# Tuning a minibinder against DinB

The binder covers a mostly helical surface of the bacterial damage-inducible protein DinB, where glycines, leucines and a methionine lie among charged side chains. It is a 63-residue minibinder that meets this surface with its first two helices.

Target sequence: MDHFPDLLRVQYDLARDSRGELLKFCGRLALEEFVLENSAFGRGSVRNLLTHIGNTYLYWIGEVCLGRDMTYAEYNSIPDLMGILRHFDLVDRVMGSFLAESGDLGLREATFQLNGSPGKASFLKIFTHTLSHEFHHKGQILSLCRHLGYIPVDTDIMR

Starting binder sequence: SKYSKRGQLYLSKVIELMEEFKETGDESKLNLAKIAYEIFKIQAPGYKEEIKKLKKEIAELDN

The predicted pose of the binder on its target:
Amino acid sequence: MDHFPDLLRVQYDLARDSRGELLKFCGRLALEEFVLENSAFGRGSVRNLLTHIGNTYLYWIGEVCLGRDMTYAEYNSIPDLMGILRHFDLVDRVMGSFLAESGDLGLREATFQLNGSPGKASFLKIFTHTLSHEFHHKGQILSLCRHLGYIPVDTDIMR
Amino acid sequence: SKYSKRGQLYLSKVIELMEEFKETGDESKLNLAKIAYEIFKIQAPGYKEEIKKLKKEIAELDN
Repeated sequence: MDHFPDLLRVQYDLARDSRGELLKFCGRLALEEFVLENSAFGRGSVRNLLTHIGNTYLYWIGEVCLGRDMTYAEYNSIPDLMGILRHFDLVDRVMGSFLAESGDLGLREATFQLNGSPGKASFLKIFTHTLSHEFHHKGQILSLCRHLGYIPVDTDIMR
Repeated sequence: SKYSKRGQLYLSKVIELMEEFKETGDESKLNLAKIAYEIFKIQAPGYKEEIKKLKKEIAELDN
């Protein structure tokens, strides 16, 4: 178990590497396309989906695991990709604090409210949720970009 | 003009993140600066001298 935080750090670094390819690709969108809502794609726009990914990290890691008083971005408060980079800067800092805790991340549990009901989960389950949630929405973003007429670059971890 | 408002904003963001890295040593700032730099190149290909200068500076910070 001495290597457990190191393994989670590797997993986050791999997810972040994939995120970097996605964000660089999103830099090709016109601003109008970046914020253009399409209700067939969950949260409506590339901007909204990226914001939601970040907010989910802030909630589950920052508030639930770390007990911090977090502020979440409203979609319209992030007008462009520069704002998204700032949003993920905060996510990286929060995740860095979480990963700096050693030795017991898999044994620690958090309690929370989910859809009005109390819940309890291990820090490991919560961490796994945030990474898989990001990749779920990355797929939606890439599909939305195809609808906008773009051919997405490869953003897989293996590429 | 080859200089756009979006290009100027991304240029300033790259510089901001690089300076924050220099001040804090926080590797996530350098990672975000590299992403911002690539977006800057896409949005402002006419900023040729700034692109060349930033490429060199980022490589120096990365070592």

Every structure here is a prediction, and every binding outcome is inferred from those structures without any measurement. Each trial mutates the parent, the best design up to that point, and is compared with it.

## L9W + I35Q

Would L9W + I35Q strengthen the binder's grip on the target? No, the predicted grip weakens.

In helix 1, Leu9 rests on the target's Met82, and tryptophan extends that contact to Asp80. In helix 2, Ile35 lies against the target's Gly20 and Leu23, whereas glutamine touches Leu85 as the binder repositions. A polar amide may suit this nonpolar patch poorly, but the two mutations' effects cannot be separated.

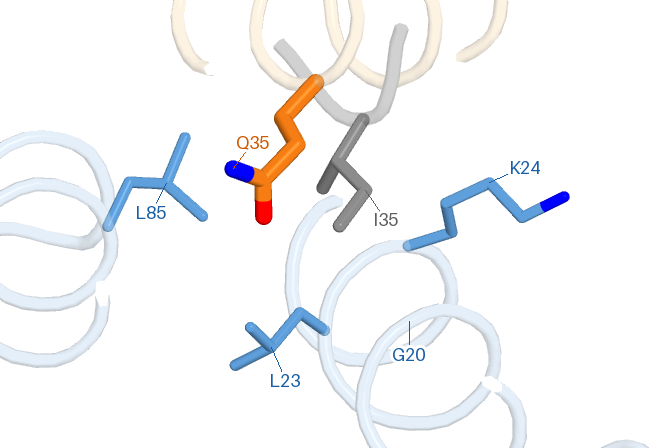
I35Q near the target's Gly20, Leu23, Lys24 and Leu85, with the old side chain gray, the new one orange and target residues blue. These views use one predicted model apiece and draw its polar contacts as dashes; the description keeps to bonds found in a majority of the models.

## Y10D

Is Y10D a better binder, a worse binder or equivalent? A better binder by prediction, and it becomes the parent.

Tyr10, in helix 1, leans on the target's Leu81 and Met82 and hydrogen-bonds to the Met82 backbone. Aspartate keeps none of this. However, the binder resettles, and its Gln8 reaches the target's Leu29 backbone, Leu31 and Phe34. Removing the bulky ring may allow a better overall fit.

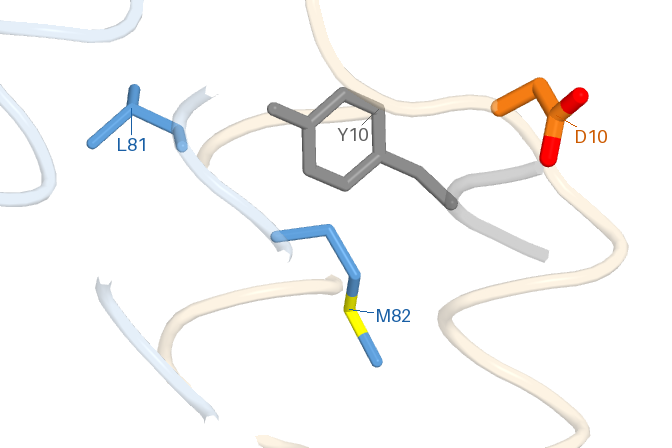
Y10D beside the target's Leu81 and Met82.

## K29V

Which tag fits K29V: better, worse or tie? Worse, by a wide predicted margin.

Lys29, in helix 2, forms a salt bridge with the target's Asp89, despite the nearby positive charges of Arg86 and Arg93. Short, uncharged valine makes no lasting contact. The binder's Asp26 and Ser28 find new polar partners, but these apparently cannot replace the lysine.

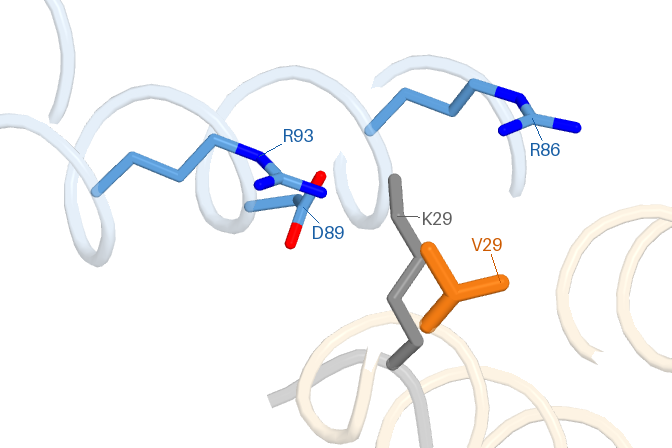
K29V with the target's Arg86, Asp89 and Arg93.

## K5Y

How does K5Y compare with the parent in affinity? It is predicted to fall far short.

Neither lysine nor tyrosine at this helix 1 position holds a contact with the target, so the contacts leave the large loss unexplained.

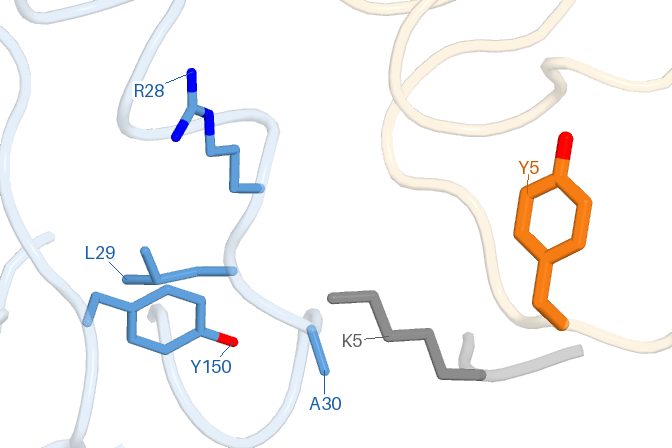
K5Y with the target's Arg28, Leu29, Ala30 and Tyr150.

## L9E + T24S

For binding, is L9E + T24S an upgrade or a downgrade? A predicted upgrade, and both mutations pass into the parent.

Leu9 only grazes the target's Met82 and Leu85, and glutamate loses even that. Position 24, also in helix 1, stays clear of the target as threonine or serine. The binder moves again: its Gln8 contacts disappear, while its Asp10 meets the target's Met82 and its Leu17 meets Arg86. This new seating may be the advantage, though neither mutation can be credited alone.

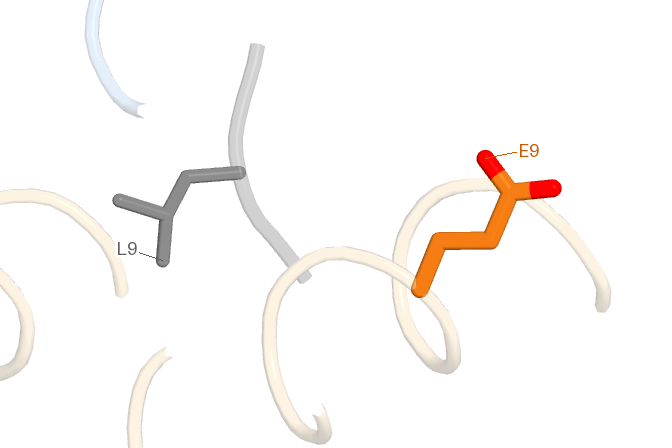
L9E, with the old binder laid onto the new pose and no target residue close enough to draw.

## I35V

Is I35V a gain or a loss for binding? Seemingly a loss, and a large one in the model.

The parent's Ile35 fits against the target's Gly20, Lys24 and Leu85. Valine, one carbon smaller, merely brushes these and Leu23. Glycine has no side chain to fill the gap, so the binder probably needs isoleucine's reach as well as its nonpolar character.

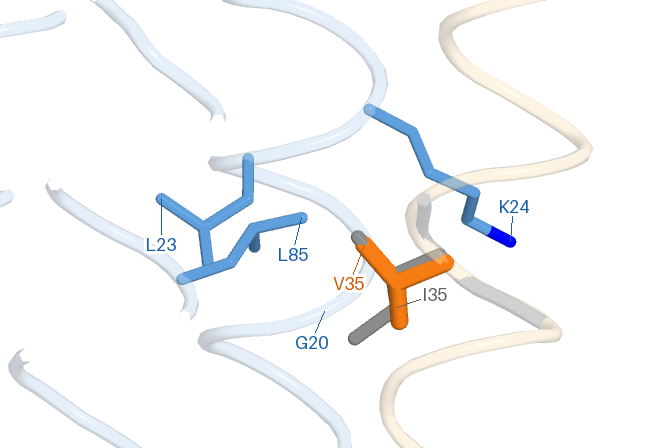
I35V among the target's Gly20, Leu23, Lys24 and Leu85.

## E38D

Would E38D tighten the binder's hold? No, the modelled hold is much weaker.

Glu38, in helix 2, lies along the target's Lys24. Aspartate keeps that contact and even adds a salt bridge, but the binder's Leu17 and Ser28 lose contact with the target's Arg86 and Asp92, respectively. The shorter acid, which is also less favorable in helices, may gain its charge pair at the expense of the wider fit.

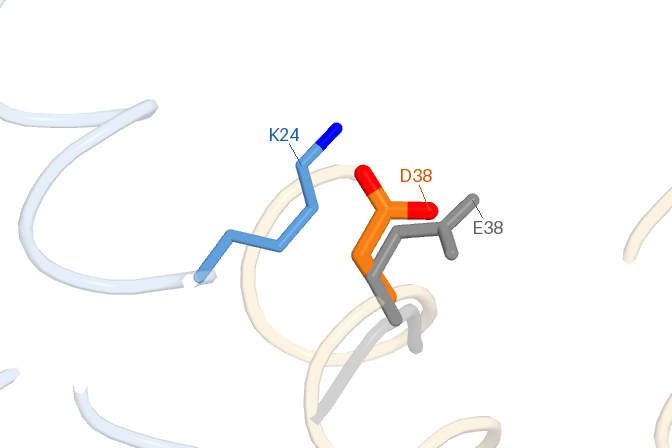
E38D next to the target's Lys24.

## F40Y

Does F40Y make a better, worse or equivalent binder? A much worse binder, by prediction.

Phe40, in helix 2, only skims the target's Met82, and tyrosine loses that touch. So small a change hardly explains the outcome. The added hydroxyl might disturb the binder's own packing.

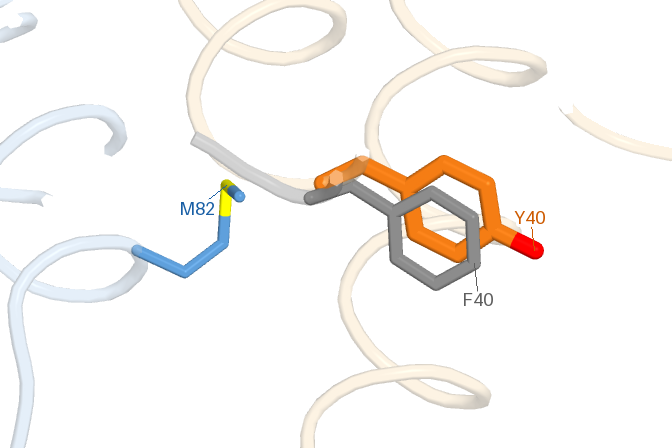
F40Y near the target's Met82.

## K13S

Should K13S be tagged better, worse or tie? Better, in the prediction, and it is the new parent.

Lysine and serine at this helix 1 position both touch the target's Met82. Elsewhere, the binder's Asp26 gains a salt bridge and its Ser28 a hydrogen bond, both with the target's Arg93. A smaller, uncharged side chain may let the binder settle into these interactions.

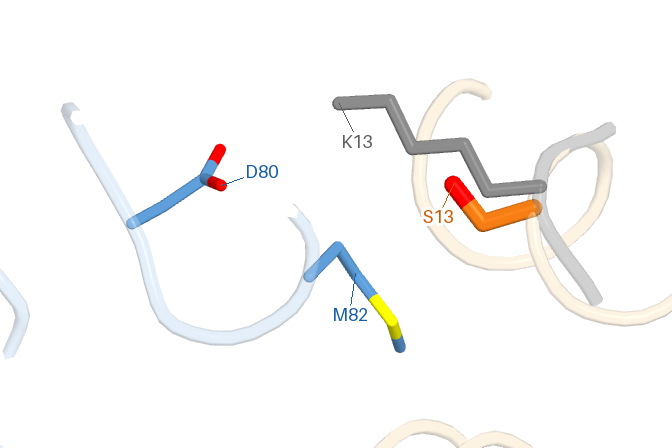
K13S with the target's Asp80 and Met82.

## I39M

How does the affinity of I39M compare with the parent's? It falls far short in the prediction.

Ile39, in helix 2, nestles among the target's Gly27, Leu81, Met82 and Leu85. With methionine, the binder cannot be placed reliably, so its new contacts are unknown. Both side chains are nonpolar, which suggests that this site favors a compact, branched shape over a long, flexible one.

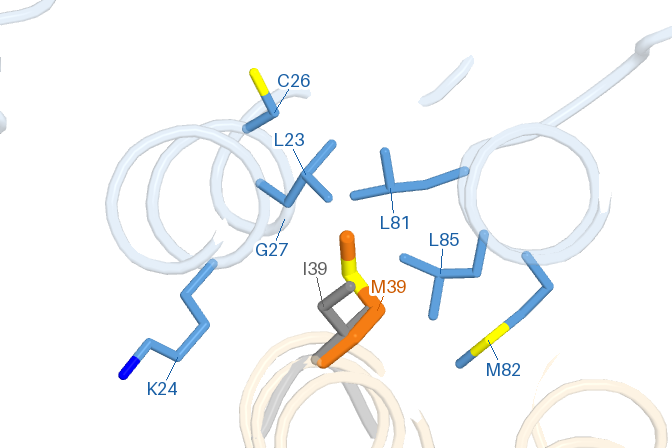
I39M laid onto the earlier design's pose, near target residues including Gly27, Leu81, Met82 and Leu85.

## E20S

Is E20S an upgrade or a downgrade for binding? A predicted downgrade.

Glu20, in helix 1, forms a salt bridge with the target's Arg86 while sitting near the like-charged Asp89. Serine engages neither, and the binder's Glu16 and Leu17 also let go of that arginine. The attraction appears to be worth more than the repulsion costs.

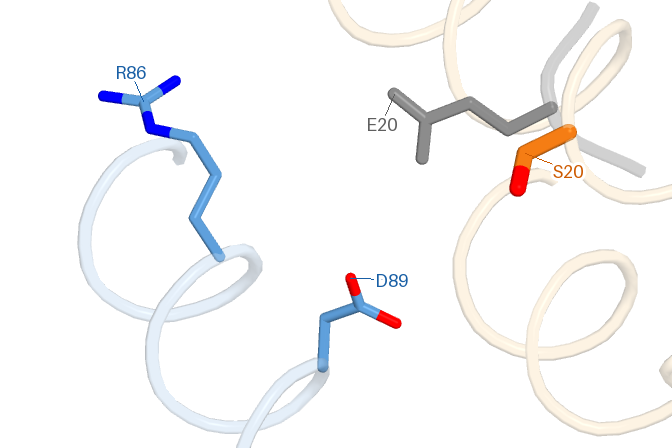
E20S with the target's Arg86 and Asp89.

## I42E

Does I42E bring a gain or a loss in binding? Seemingly a loss, as computed.

Ile42, in helix 2, rests against the target's Arg28. Glutamate stays there but forms no salt bridge. The binder's Asp26 and Ser28 also release the target's Arg93, with Ser28 bonding to Arg16 instead. Arginine's long stem may be better served here by a nonpolar neighbor.

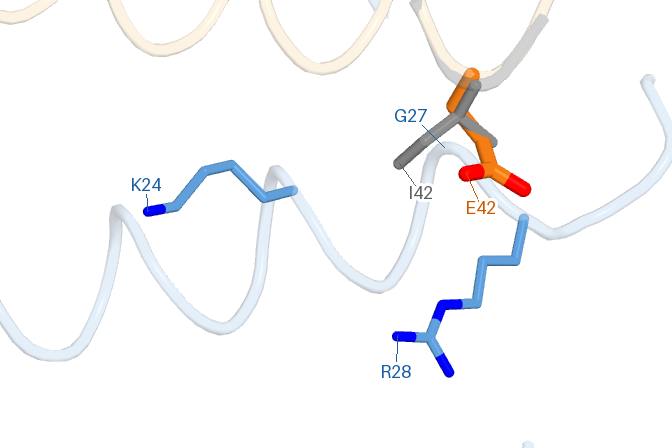
I42E with the target's Lys24, Gly27 and Arg28.

## Y3R

Would Y3R strengthen the grip? No, predicted binding stays roughly where it was, and the parent is retained.

Position 3 lies in the binder's N-terminal loop, where neither tyrosine nor arginine engages the target. That probably explains why such a large chemical change matters so little.

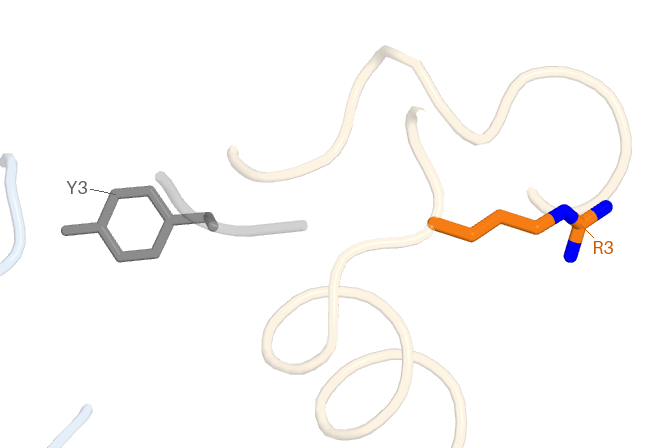
Y3R, with the old binder laid onto the new pose and no target residue near enough to show.

## L32A

Is L32A better, worse or equivalent as a binder? It is predicted to be far worse.

Leu32, in helix 2, presses against the target's Asp89, whereas alanine just grazes Leu85. The binder's nearby Asp26 and Ser28 lose their links to the target's Arg93, and Ser28 also leaves Asp92. Leucine's bulk seems to support this whole end of the interface.

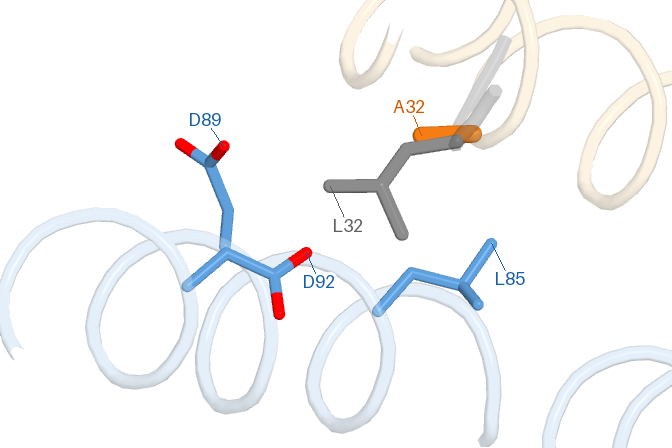
L32A with the target's Leu85, Asp89 and Asp92.

## K2R

Better, worse or tie for K2R? A predicted tie, so the parent stays.

Lys2, in the N-terminal loop, has no persistent partner on the target. Arginine preserves the charge and adds only a glancing touch on the target's Leu31, apparently too little to matter.

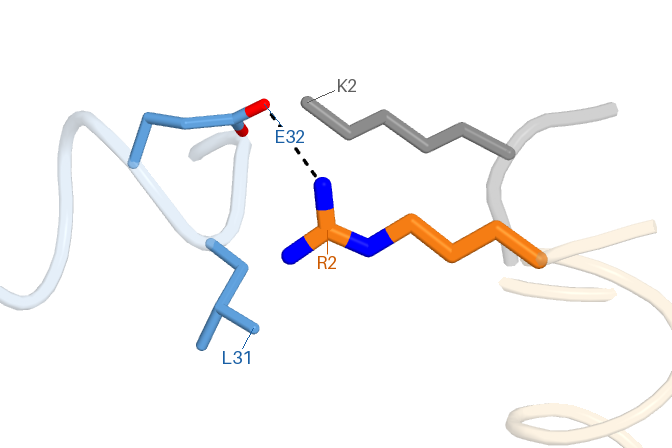
K2R near the target's Leu31 and Glu32.

## E20A + I35R

Where does E20A + I35R stand against the parent in affinity? Far below it, according to the prediction.

The model finds no trustworthy placement for this variant. Alanine cannot keep Glu20's salt bridge to the target's Arg86, and arginine puts a long, charged chain where Ile35 meets the target's Gly20 and Leu85. Earlier single mutations show both positions to be sensitive, so either could contribute.

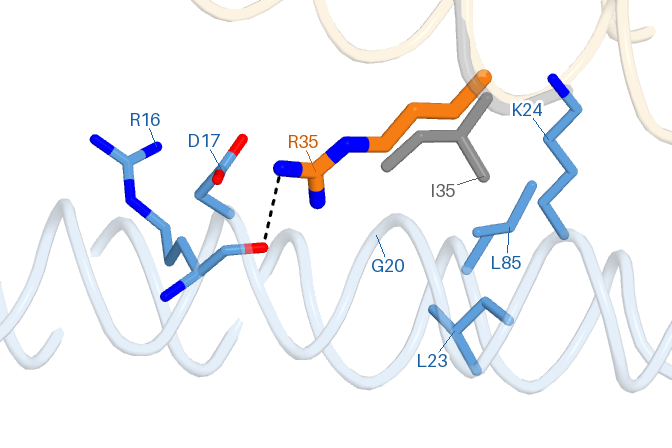
I35R among the target's Arg16, Asp17, Gly20, Leu23, Lys24 and Leu85.

## L17N + F40S

Does L17N + F40S upgrade or downgrade binding? It is a steep predicted downgrade.

In the parent, Leu17 lies against the target's Arg86 and Phe40 lightly touches Met82. With smaller, polar side chains at both positions, the binder has no dependable docked position. Lost packing at the interface or between the binder's helices could be responsible, and the trial does not apportion the loss.

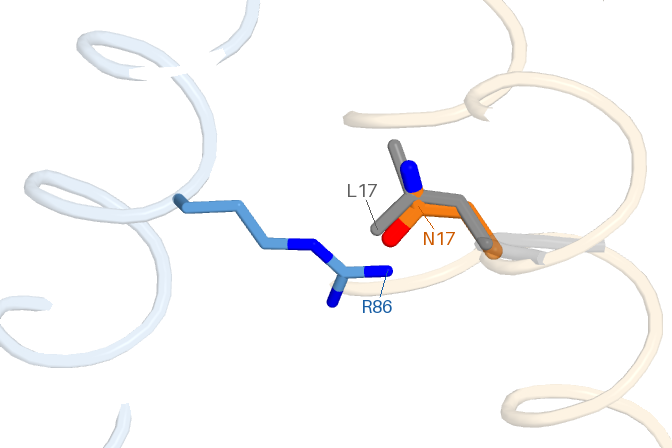
L17N laid onto the earlier design's pose, beside the target's Arg86.

## What DinB wants from a binder

The best design carries L9E + Y10D + K13S + T24S. Its modelled interface is confident, and it is predicted to bind far better than the starting design.

Final binder sequence: SKYSKRGQEDLSSVIELMEEFKESGDESKLNLAKIAYEIFKIQAPGYKEEIKKLKKEIAELDN

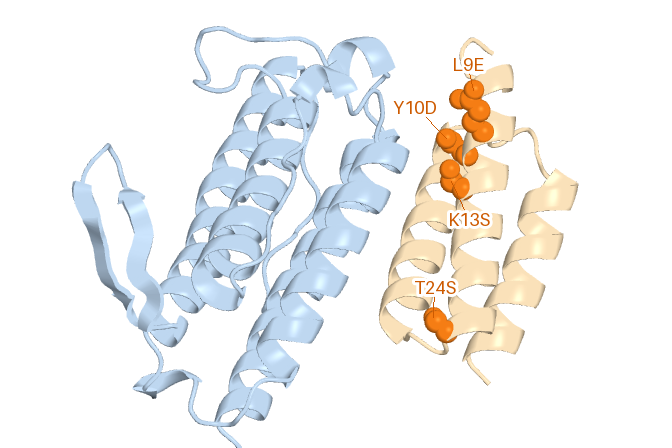
The final complex, with the target pale blue, the binder pale orange and the side chains that differ from the start as orange spheres.

The predictions favor a closely fitted, nonpolar face on helix 2. The binder's Ile35 covers the target's Gly20 and Leu85, Ile39 sits among Gly27, Leu81, Met82 and Leu85, Ile42 meets Arg28, and Leu32 meets Asp89. Size and shape appear to count, since even valine at 35 and methionine at 39 fare badly.

Around that face, the predictions favor long, charged side chains: the binder's Lys29 for the target's Asp89, Glu20 for Arg86, and Glu38 along Lys24. Where helix 1 passes the target's Met82, they favor small polar residues, aspartate at 10 and serine at 13.

They argue against shrinking the nonpolar side chains of helix 2 or giving them a charge, and against disturbing the binder's Lys5 or Phe40 just because these make little contact. The loop positions 2 and 3 tolerate arginine without benefit. A new salt bridge is no guarantee of better predicted binding here, and each mutation is best judged by how the whole binder sits afterward.